# Designing a minibinder for a Pseudonocardiaceae acyl carrier protein

The target is an acyl carrier protein from Pseudonocardiaceae: MTLALTERMDRIREIVAEHLELEVADLDDDSNFIDVYSADSLALMDVLAALEREWGIEIDQSQFARIVDVRSAYEVVAESASW

The starting binder is: SPPSAEERERREEEAEELEEDLEEIIELLEEVLEEDLDPDTRETLARFLRFLRELAPEIVEAFANGEGPPYYFFFRDPERVKREIRRFARRRRR

Every structure and binding effect described here is computed, and none has been measured.

## The binder's second and third helices

What does F48I/Y71E do? The binder's F48 rests on target L42 and M45, and its Y71 on target A65. The pair scores about level with the parent sequence (the best design so far), which stays. I48 keeps only M45, and E71 hardly reaches A65. The binder shifts and forms new salt bridges, two with target R53, which may offset the lost packing.

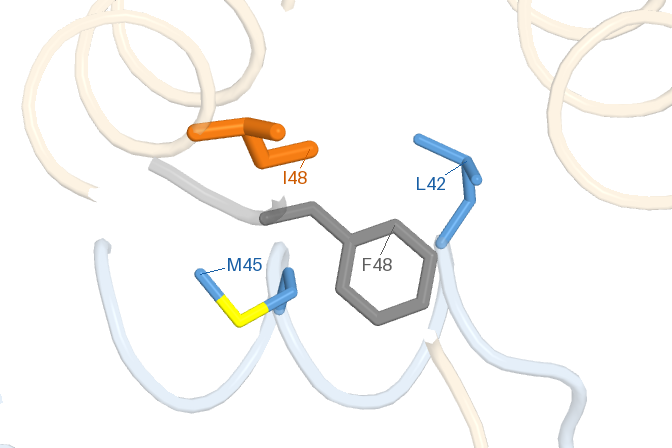
F48I near target L42 and M45, with the old side chain gray, the new one orange and target residues blue. The close-ups each come from a single predicted structure, whose polar contacts are dashed; the text goes by what most predictions agree on, which may be fewer bonds.

How does R47P fare? In helix 2, R47 lies against target M45 and F64 and pairs with target E52. The change is expected to hurt, and the complex can no longer be modelled reliably. Proline lacks the backbone hydrogen a helix needs, so it probably distorts this one.

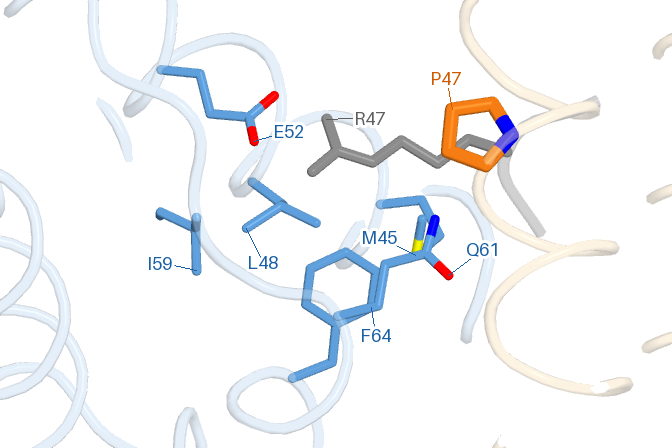
R47P with target M45, L48, E52, Q61 and F64.

What about Y71M alone, replacing the ring that meets target A65? The score is essentially unchanged. M71 still touches A65, suggesting that this contact needs no aromatic ring.

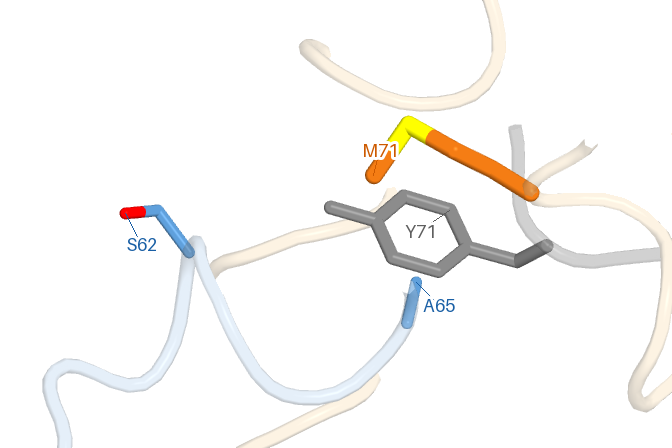
Y71M with target S62 and A65.

What happens with L55M, where a helix 2 leucine only grazes target Q61? It is expected to help and is carried forward. Both M55 and the binder's F51 now pack against Q61, perhaps because methionine is longer and more flexible.

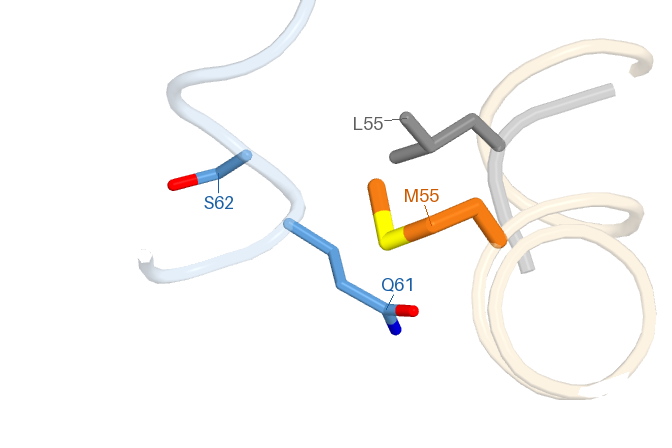
L55M with target Q61 and S62.

Does Y71V, a smaller residue facing target A65, make a difference? Hardly any is predicted, and the parent sequence stands. Valine almost loses A65, so that contact seems to contribute little.

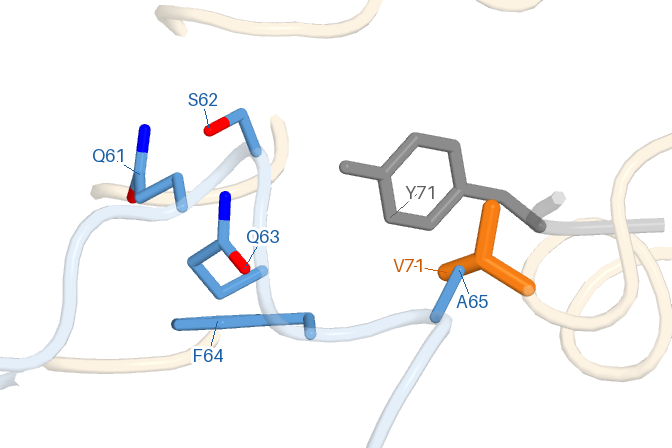
Y71V with target Q61 through A65.

## Around the target's L42 and D46

What follows from F88Q, in helix 4, where the ring sits on target L42? The design is inferior by the score. Q88 still touches L42, but a polar amide is probably a poorer partner for leucine. The salt bridge from binder R93 to target D46 also disappears.

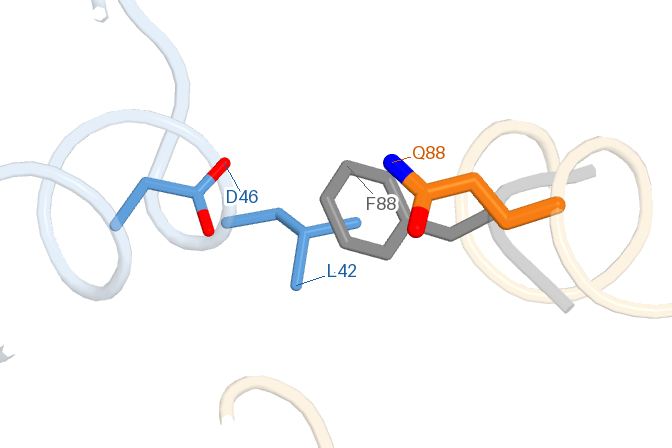
F88Q with target L42 and D46.

How does T44S/F73Y compare? The binder's T44 packs on target M45 and D46 and hydrogen-bonds to the latter, while its F73 touches target L44. Together the changes are expected to hurt. S44 keeps the hydrogen bond but loses the packing, Y73 merely brushes target I34, and the binder shifts. Reduced nonpolar contact may be the cause, though neither change can be singled out.

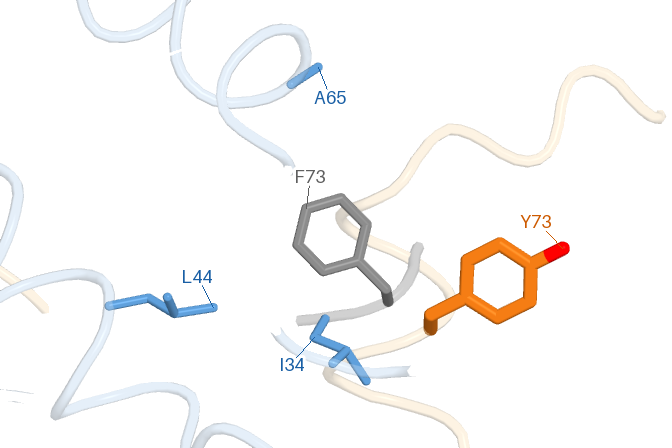
F73Y with target I34, L44 and A65.

Can leucine stand in for the ring on target L42, as in F88L? By the score, it is inferior. L88 scarcely reaches L42, and binder R93 again loses target D46. With both glutamine and leucine falling short, this position seems to need bulk as well as nonpolar character.

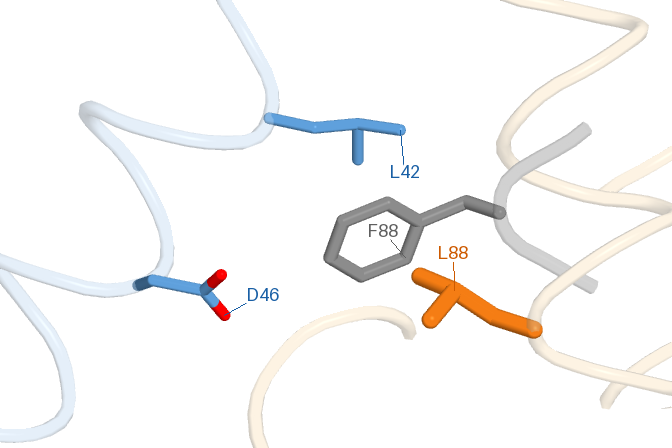
F88L with target L42 and D46.

And F48L, at the ring spanning target L42 and M45? This is expected to hurt. The new leucine holds only M45, as isoleucine did. Losing L42 is the likely cost, one that the second change and shifted pose may have masked in F48I/Y71E.

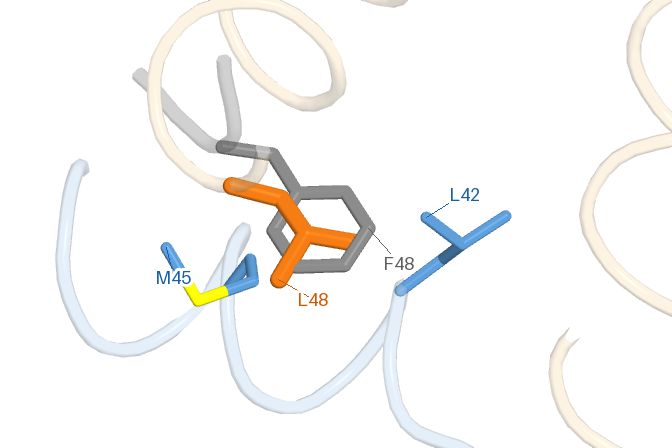
F48L with target L42 and M45.

What does R93Q do to the binder's tail, where arginine pairs with target D46? It scores much like the parent sequence and is not kept. Q93 makes no lasting contact, while binder R87 gains a salt bridge to target D40. The tail's bridge looks dispensable, so its loss probably does not explain the F88 results.

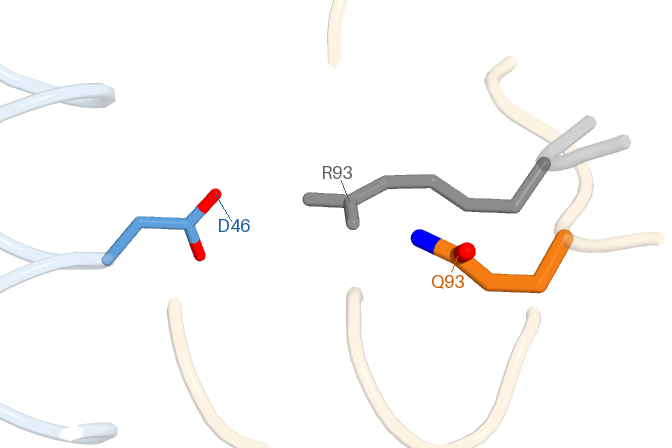
R93Q with target D46.

## The binder's third and first helices

What comes of F74W, where the binder's only contact is a backbone hydrogen bond with target S41? It is superior by the score and becomes the parent sequence. W74 packs against target I34, A39, D40 and S41. The pose shifts, bringing binder R47, F48 and F51 against target L48, S41 and M45, respectively. The larger ring plausibly fills space that phenylalanine left open.

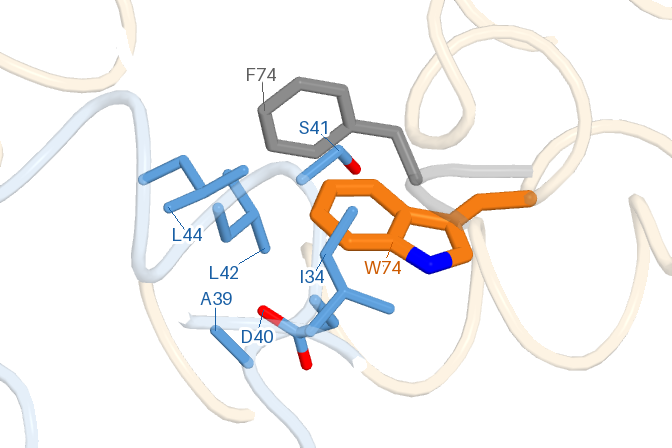
F74W with target I34, A39 through L42, and L44, the old binder laid onto the new pose.

Does E13A matter, given that this helix 1 glutamate has no stable contact with the target? It is expected to hurt. A13 makes none either, yet the binder moves, trading some contacts for others. The contacts offer no clear explanation.

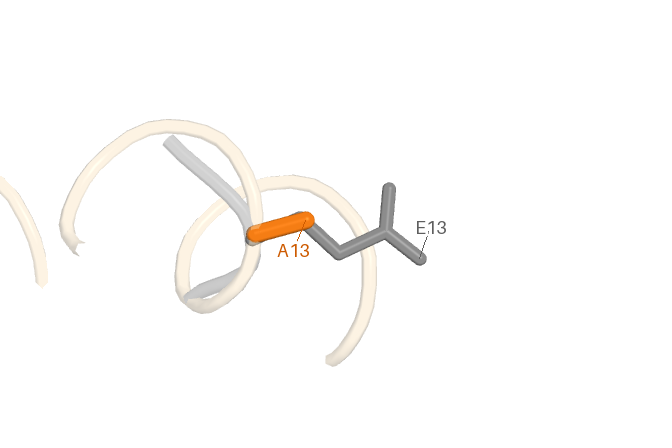
E13A, with the old binder laid onto the new pose and no target residue near enough to draw.

## The target's nonpolar and acidic patches

What is the effect of R47L/Y72R? The binder's R47 now packs on target M45, L48 and F64, pairs with E52, and hydrogen-bonds to Q61 and the backbone of I59. Binder Y72 has no persistent contact. The combination is expected to help, and both changes are kept. L47 gives up the polar bonds and nestles against target L48, A49 and F64, while R72 stays off the target. Leucine may suit this nonpolar patch better, but the two changes are never tested apart.

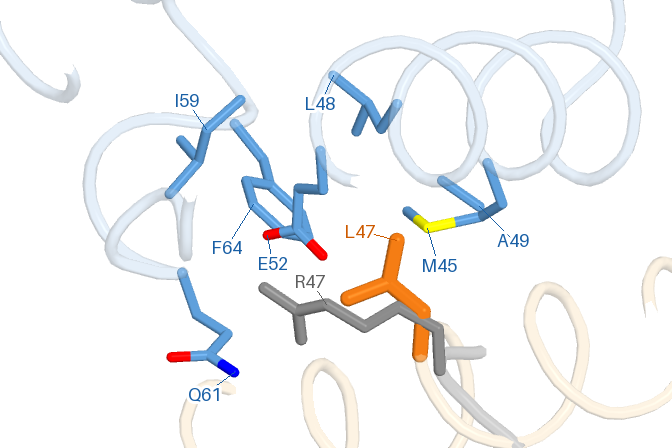
R47L with target M45, L48, A49, E52, Q61 and F64.

What about E84N, at a helix 4 glutamate close to the target's equally negative D40? The score rates it superior, and it joins the parent sequence. N84 hydrogen-bonds to that aspartate, likely turning repulsion into attraction. Elsewhere, binder W74 gains target F64, while binder M55 loses its contacts.

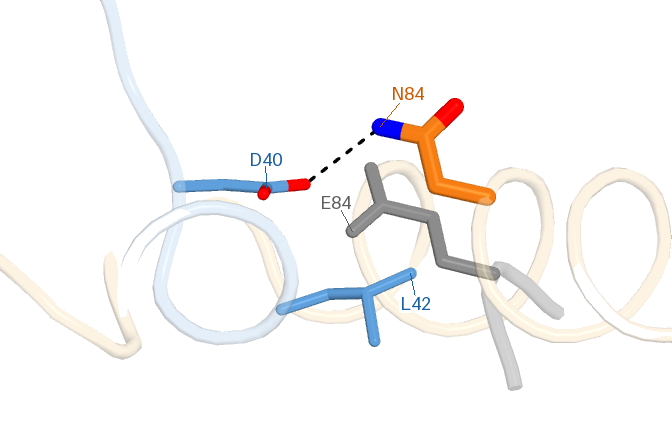
E84N with target D40 and L42.

How does L47M do against target L48, A49 and F64, which the leucine covers? It is predicted to make little difference, so leucine stays. Methionine touches the same residues, suggesting that either nonpolar chain fits.

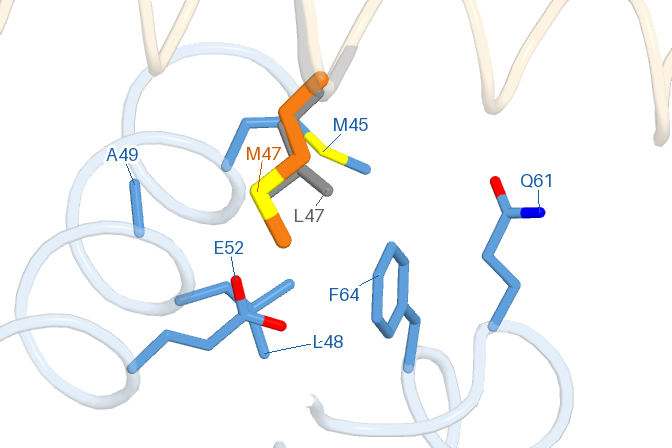
L47M with target M45, L48, A49, E52, Q61 and F64.

What happens with F51V, at the ring lying on target M45, Q61 and F64? The result is inferior by the score. Valine keeps these partners, but binder L47 loses target L48, and binder W74 loses target L44 and F64. The larger ring may support the packing around it.

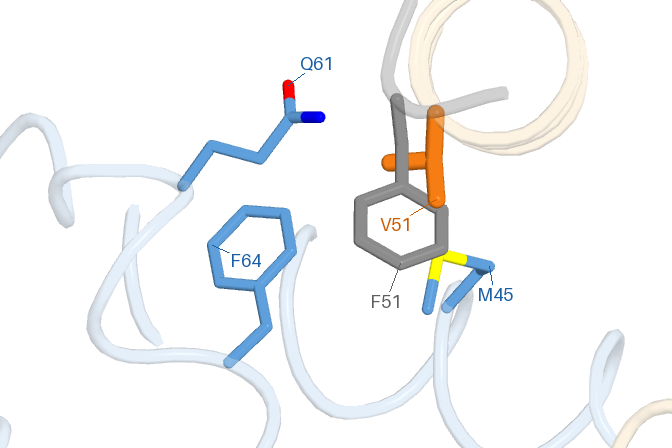
F51V with target M45, Q61 and F64.

## What this target wants from a binder

The best design carries R47L/L55M/Y72R/F74W/E84N. It is far superior to the start by the score, and its interface is predicted with confidence.

Its sequence is: SPPSAEERERREEEAEELEEDLEEIIELLEEVLEEDLDPDTRETLALFLRFLREMAPEIVEAFANGEGPPYRFWFRDPERVKRNIRRFARRRRR

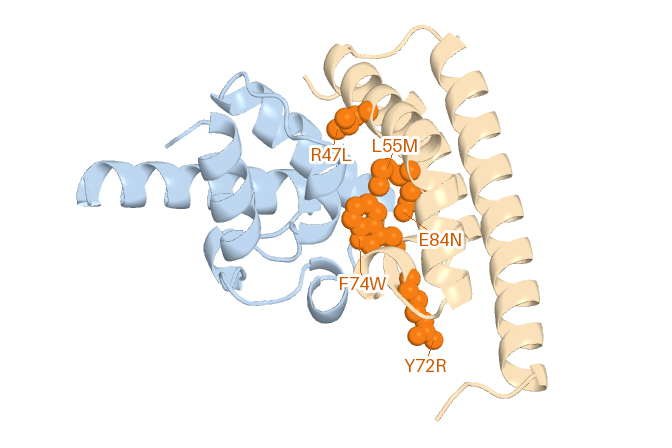
The final complex, target pale blue and binder pale orange, with side chains that differ from the start as orange spheres.

The predictions favor large aromatic residues over the target's nonpolar surface. Binder F48 covers L42 and M45, F51 covers M45, Q61 and F64, and F88 sits on L42. Binder W74 reaches from target I34 and S41 across to L44, M45 and F64. At binder position 47, leucine or methionine suits target L48, A49 and F64. Methionine is favored over leucine at 55, although it has no steady target contact in the final model.

Polar partners surround this core. Binder T44 hydrogen-bonds to target D46, binder D40 and E43 pair with target R53, and a neutral hydrogen-bond donor at binder position 84 suits target D40. Binder positions 71 and 93 tolerate the replacements tried.

The predictions argue against shrinking the binder's rings at 48, 51 and 88, placing proline at 47, or facing target D40 with a negative charge. They also disfavor T44S/F73Y and E13A, the latter a reminder that a residue can matter without touching the target.